A phenylalanine in a loop, next to strands carrying alanines, a leucine and a glutamate, marks the site on our target, the sulfur carrier protein ThiS from Gammaproteobacteria. Facing it is an 85-residue minibinder. Every structure and outcome here is a computer prediction, with no lab measurement behind it.

Target sequence: MNVVFNGQQVALTDTNLQAFIESQGAVPPFAVAVNGQFVPRSQCAVAELKEGDQIELLSPIQGG

Starting binder: NLYLIVRFRKSRLRASLGPSSPEALEESARILRDMLKSLPGVRRARVKPDAVEILIRKSEAEKSLKEFADLGVSLGPEVVGEASQ

Folding the sequences together gives this model.
């Protein structure tokens, strides 16, 4: 399954949003949105990604 | 409806998120603006020179900002005014 993360296509095998966030190395505090909609951190574990979803993540992990 | 004007200072974004360049800080500010715009009760969100500023319905502000709270607490949102419409 493919999603768009910060404008780049990423292939996933796990559709769970929390799993994706962890795969990016993010730890709290972070903020995430799917298709322009903010997802509270408490809801990430039950949120499922779909083909083509757009994900934006704000996290202390900065890579330039 | 009574609205609060809330600001998230870019200096706090820089301190909390650690962007390595002015361009990265502005990108983080635009992402924050878009996320905030999606919160319940937010009518307007704008990137300003020193802050991201939102207009949020007062009755929903506490709950909406609490849902953002892990990052929102780190960013230090400031109520700078009120508006009615």
């Amino acid at each position: 399954m493919n999603v768009v993360f910060n404008g780049q296509q990423v292939a996933l095998t796990d559709t769970n949003l929390q799993a994706f966030i962890e795969s990016q190395g993010a730890v709290p505090p972070f903020a995430v949105a799917v298709n322009g909609q903010f997802v509270p951190r408490s809801q990430c574990a039950v949120a499922e990604l779909k083909e083509g979803d757009q994900i934006e993540l704000l996290s202390p992990i900065q890579g330039g | 409806n009574l609205y609060l004007i809330v600001r998230f200072r870019k200096s706090r974004l820089r301190a909390s998120l650690g962007p390595s360049s002015p361009e990265a800080l502005e990108e983080s500010a635009r992402i924050l603006r878009d996320m905030l715009k999606s919160l319940p009760g937010v009518r307007r969100a704008r990137v300003k020179p020193d802050a991201v500023e939102i207009l949020i319905r007062k009755s929903e502000a506490e709950k909406s900002l609490k849902e953002f709270a892990d990052l929102g607490v780190s960013l230090g949102p400031e109520v700078v005014g009120e508006a009615s419409q």

Mutations are always in the binder, and each candidate is built from, and compared with, the best design so far.

Does binding go up, go down or stay flat after P19->N and S38->L? Binder loop residue P19 grazes target Q62, while S38 in helix 2 rests against target Q37 and hydrogen-bonds to the backbone of target F38. Predicted binding goes far down, and no reliable pose emerges. Leucine cannot make serine's side-chain hydrogen bond, which may matter, but the effects of the two mutations cannot be separated.

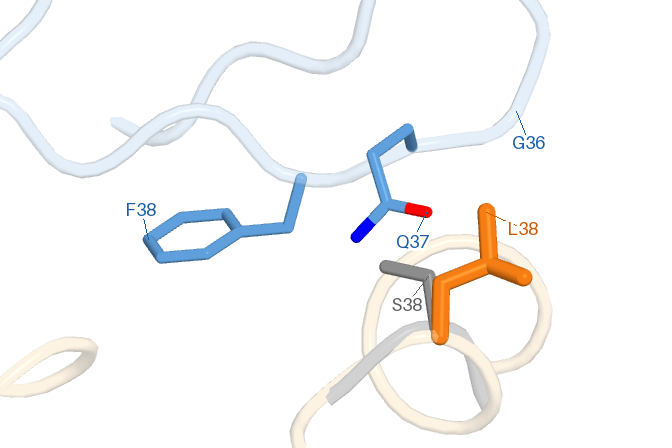
S38->L is overlaid on the earlier pose, with the old side chain gray, the new one orange and target G36, Q37 and F38 blue. Only one of the repeated predictions is pictured each time, with dashes for its possible hydrogen bonds; the description keeps to bonds found in a majority of the models.

Would you regret ordering P19->I with F68->S? The same proline changes, along with binder F68 in helix 3, which lies against target A31 and F38. Probably, since predicted binding gets worse. The binder's placement becomes uncertain. Removing an aromatic ring from a nonpolar patch is a plausible cause, though the proline mutation may contribute.

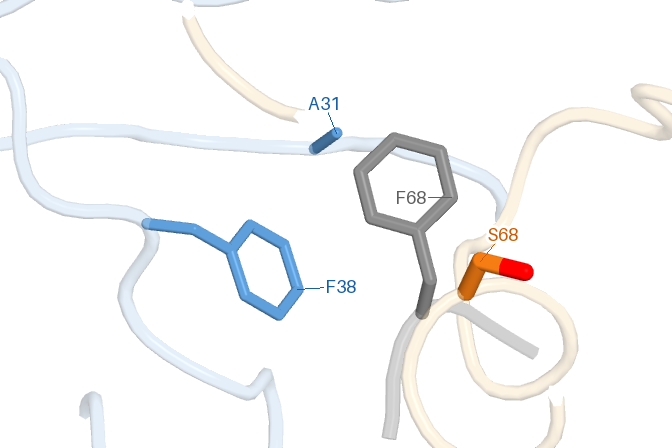
F68->S is overlaid on the earlier pose beside target A31 and F38.

Would S20->P, at a binder loop position with no lasting target contact, compromise the hold? That is unlikely, as the predicted hold stays about the same, and the starting design is kept. Proline makes no lasting contact either, but the pose shifts. Binder L17 leaves target L58, S59 and P60, while binder R12 and R14 form backbone hydrogen bonds with target I61 and S59. These changes may offset each other.

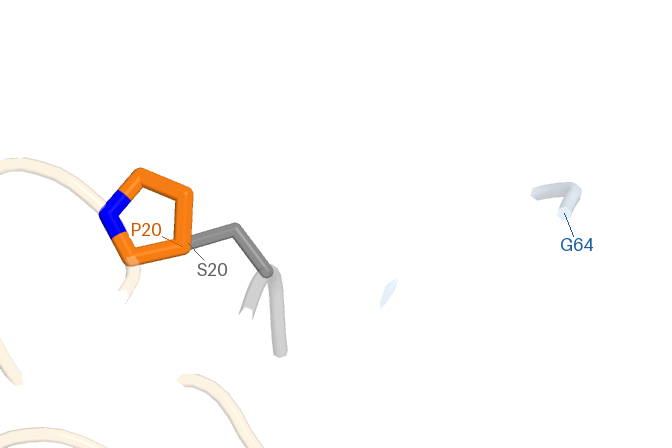
S20->P is shown with target G64.

Is binding up, down or flat after I31->H? Binder I31, in helix 2, sits against target E56 and L58. It is sharply down in the prediction, with no dependable pose. A polar ring is probably a poor substitute for a branched hydrocarbon beside the target's leucine.

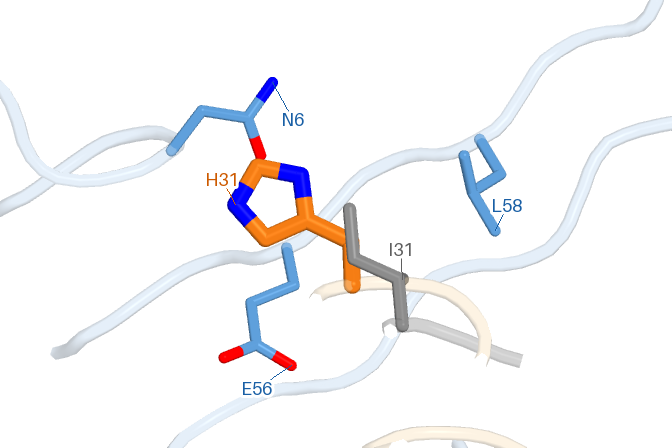
I31->H is shown with target N6, E56 and L58.

Is D70->L with L71->F an order you would regret? In binder helix 3, D70 touches target P29 and forms a salt bridge with target R41, while L71 meets target P29, F30, A31 and L58. Probably so, because predicted binding is far worse. The candidate cannot be placed with confidence. Losing the charge pair, crowding the interface with a ring, or both could be responsible.

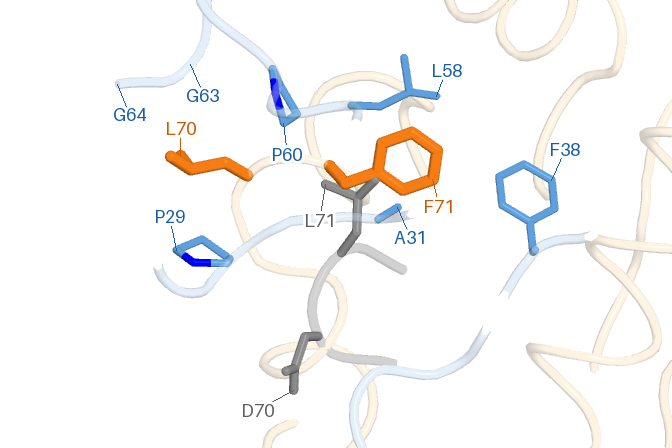
L71->F and D70->L are shown with target P29, A31, F38, L58, P60, G63 and G64.

Would L39->F, in a binder loop that leans on target F38, loosen the hold? Yes, the predicted hold weakens, and no trustworthy pose remains. Aromatic rings can stack well, but this spot may lack the room or the angle for it.

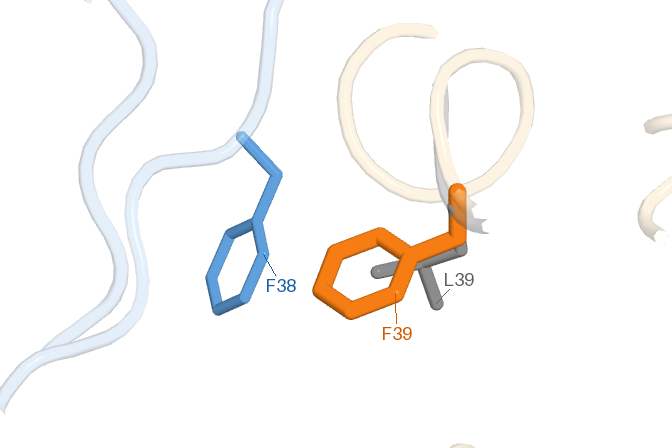
L39->F is overlaid on the earlier pose beside target F38.

Does binding rise, fall or stay level with L17->G and L71->S? Binder L17 in helix 1 covers target L58, S59 and P60, and binder L71 contacts target P29, F30, A31 and L58. Predicted binding rises, and both mutations carry forward.

In a shifted pose, binder G17 has no stable contact and S71 touches target A31. Binder R12 and R14 make backbone hydrogen bonds with target I61 and S59. Binder D34 is no longer close to the like charge of target E56, although binder D70 stops resting on target R41. The new seating may outweigh the lost nonpolar contacts, but neither mutation can be credited alone.

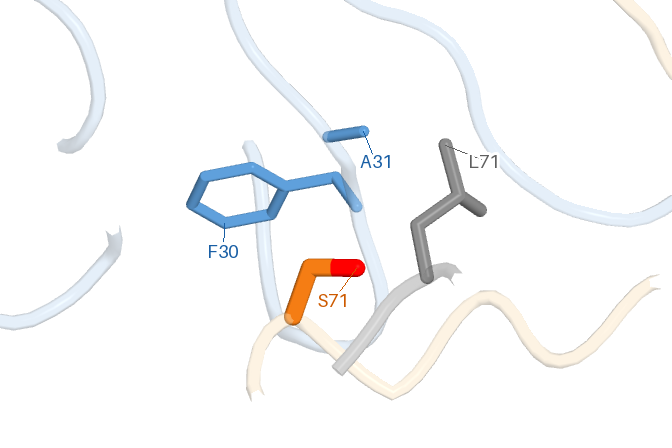
L71->S is shown with target F30 and A31, with the old binder overlaid on the new pose.

Would you be sorry to order I31->W, replacing the binder isoleucine that meets target E56 and L58? Probably, as computed binding worsens. Tryptophan keeps both neighbors and also reaches target N6, so lost contacts do not explain the result. Taken with the histidine candidate, it suggests that this position suits a compact aliphatic side chain better than a ring.

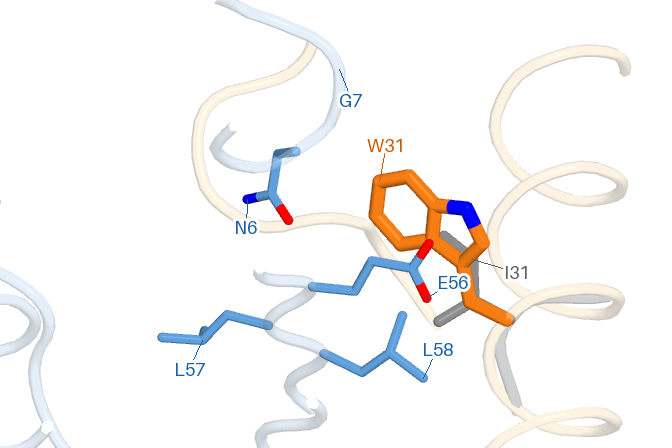
I31->W is shown with target N6, G7, E56, L57 and L58.

Is S16->W likely to compromise the hold? Binder S16 in helix 1 touches target L57, and its backbone hydrogen-bonds to target N6 and L57. No, the hold is predicted to tighten, making this the best design so far. Tryptophan keeps those interactions and spreads across target F5, Q24, G25 and A26. Binder L13 and A15 also gain contacts, while binder V73 leaves target A31. The broad ring probably helps by burying surface that serine cannot reach.

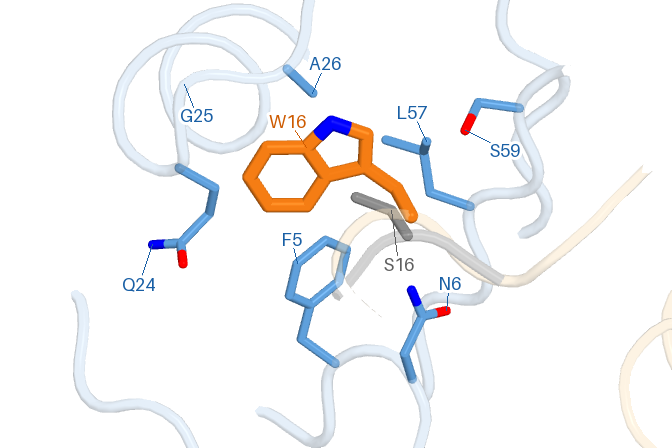
S16->W is shown with target F5, N6, Q24, G25, A26, L57 and S59.

Up, down or flat: where does binding go with P19->I alone? This binder loop proline now has no persistent target contact. It goes down in the prediction. Isoleucine only brushes target I61, but the pose shifts: binder W16 gains target L58 and P60, and binder R12 and R14 lose their backbone bonds to the target. Proline's rigidity may help shape the loop, though the contacts do not settle the cause.

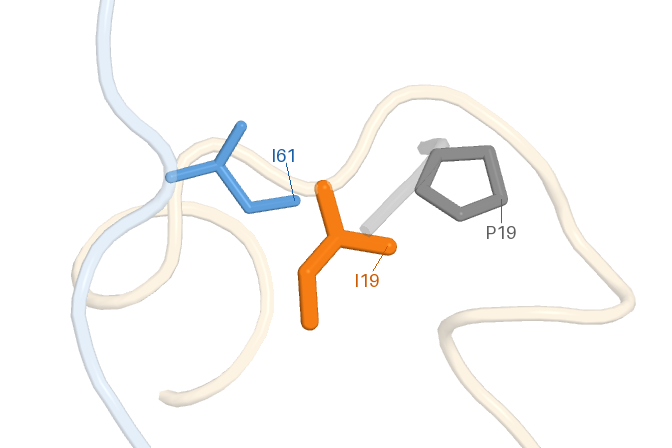
P19->I is shown with target I61, with the old binder overlaid on the new pose.

Would ordering D34->R be cause for regret? Binder D34, in helix 2, now just skims target G36. No, predicted binding improves, and the mutation is kept. Arginine forms a salt bridge with target E56. Elsewhere, binder V73 regains target A31 and binder E67 leaves target P40. The likely benefit is a long, positive side chain that reaches an acid which aspartate would repel.

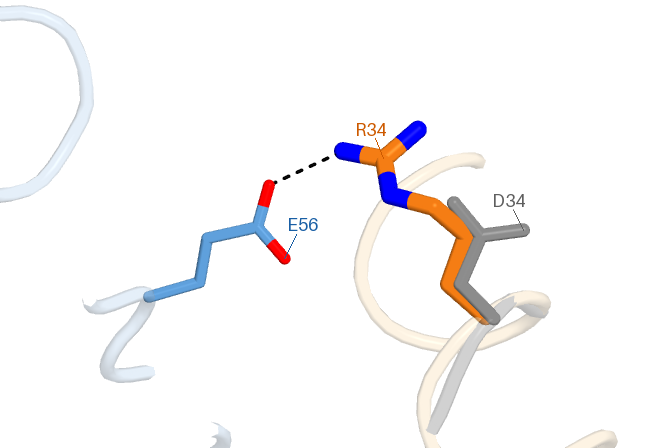
D34->R is shown with target E56.

Would S28->A weaken the hold, given that this serine in binder helix 2 scarcely reaches target L58? Yes, the modelled hold weakens. Alanine makes the same faint contact, yet the pose shifts, with binder W16 gaining target L58, S59 and P60 as binder R12 and R14 lose their backbone bonds to the target. The local contacts do not explain the decline.

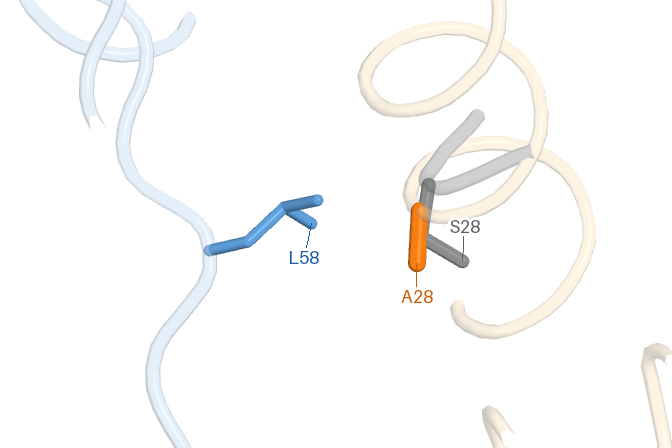
S28->A is shown with target L58.

Is binding higher, lower or unchanged after W16->P? Binder W16 lies against target F5, G25, A26 and L57, with backbone hydrogen bonds to target N6 and L57. Predicted binding is lower. Proline touches only target N6, and both hydrogen bonds disappear. It lacks the large ring and has no backbone NH to donate, and either loss could account for the drop.

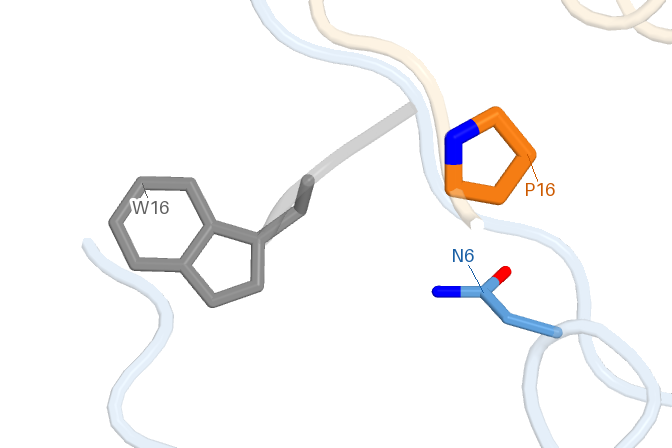
W16->P is shown with target N6, with the old binder overlaid on the new pose.

Might you regret ordering V6->L, at a position in binder strand 1 with no regular target contact? Not really, since predicted binding is about the same, and the best design so far keeps its valine. Leucine also stays off the interface, which probably explains why this conservative swap matters little.

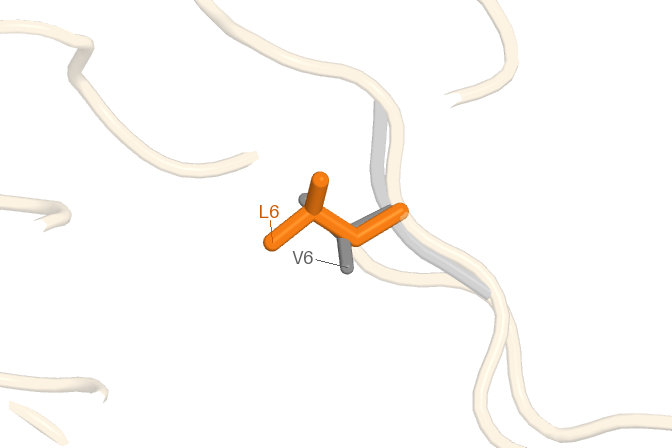
V6->L is shown with no target residue near enough to draw.

Would G17->L put the hold at risk? It returns leucine to binder helix 1, where glycine has no sustained target contact. That is unlikely, as the predicted hold tightens, and the mutation carries forward.

Leucine meets target L58 and S59, and the pose shifts so that binder W16 lies on target F30, L58 and P60. Binder R12 and R14 lose their backbone bonds to the target, as they do with P19->I and S28->A, so that loss alone does not decide an outcome. Here the added nonpolar contact may more than compensate.

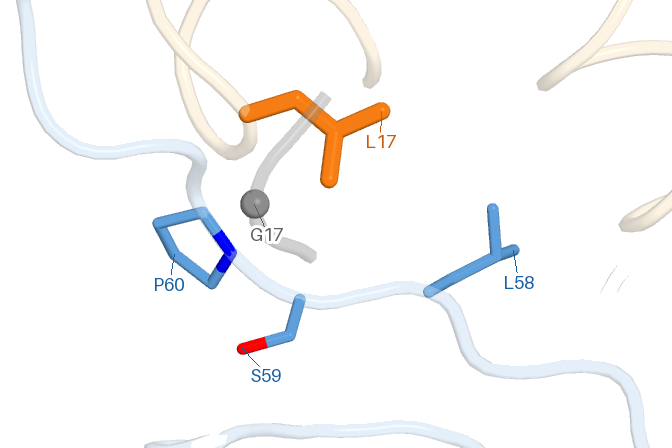
G17->L is shown with target L58, S59 and P60, with the old binder overlaid on the new pose.

Does binding go up, go down or stay flat with S28->Y and G72->F? Binder S28 grazes target L58, and binder loop residue G72 grazes target P29. It goes down in the prediction, so neither mutation is kept. Both rings reach target L58, and binder F72 also meets target A31, while binder V73 leaves target P29. Crowding an occupied patch or losing glycine's flexibility may be the cost, but neither mutation is tested alone.

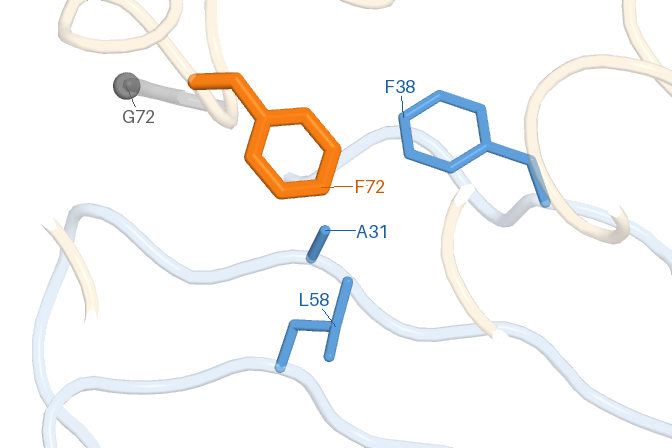
G72->F is shown with target A31, F38 and L58, with the old binder overlaid on the new pose.

The best design overall is the candidate that restores L17. It differs from the start by S16->W, D34->R and L71->S, and it is predicted to bind far better, with a confidently modelled interface.

Final binder: NLYLIVRFRKSRLRAWLGPSSPEALEESARILRRMLKSLPGVRRARVKPDAVEILIRKSEAEKSLKEFADSGVSLGPEVVGEASQ

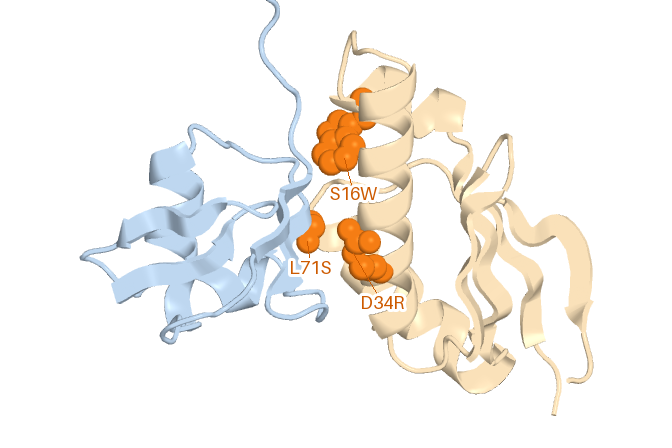
The final complex shows the target in pale blue and the binder in pale orange, with side chains that differ from the start as orange spheres.

The predictions favor a binder that covers the nonpolar surface around target L58, A31 and F38 with well-fitted side chains. Aliphatic binder residues L17, I31, L32 and M35 gather around target L58, with M35 extending over target A31, V32 and A33. Binder L39 and aromatic F68 meet target F38. A large ring at binder position 16 does better than serine or proline, and in the final pose it spans target P29, F30, L58, S59 and P60.

Around that core, the predictions favor a positive side chain at binder position 34, opposite target E56. Small polar residues fit at binder positions 38 and 71, where serines hydrogen-bond to the backbones of target F38 and R41, although neither position is tested alone.

They argue against rings at binder positions 31 and 39, and against assuming that residues with little contact, such as binder P19 and S28, are free to change. Less certainly, because the evidence comes from paired mutations, they discourage removing binder F68 or D70 and adding bulk at binder positions 28, 38, 71 and 72.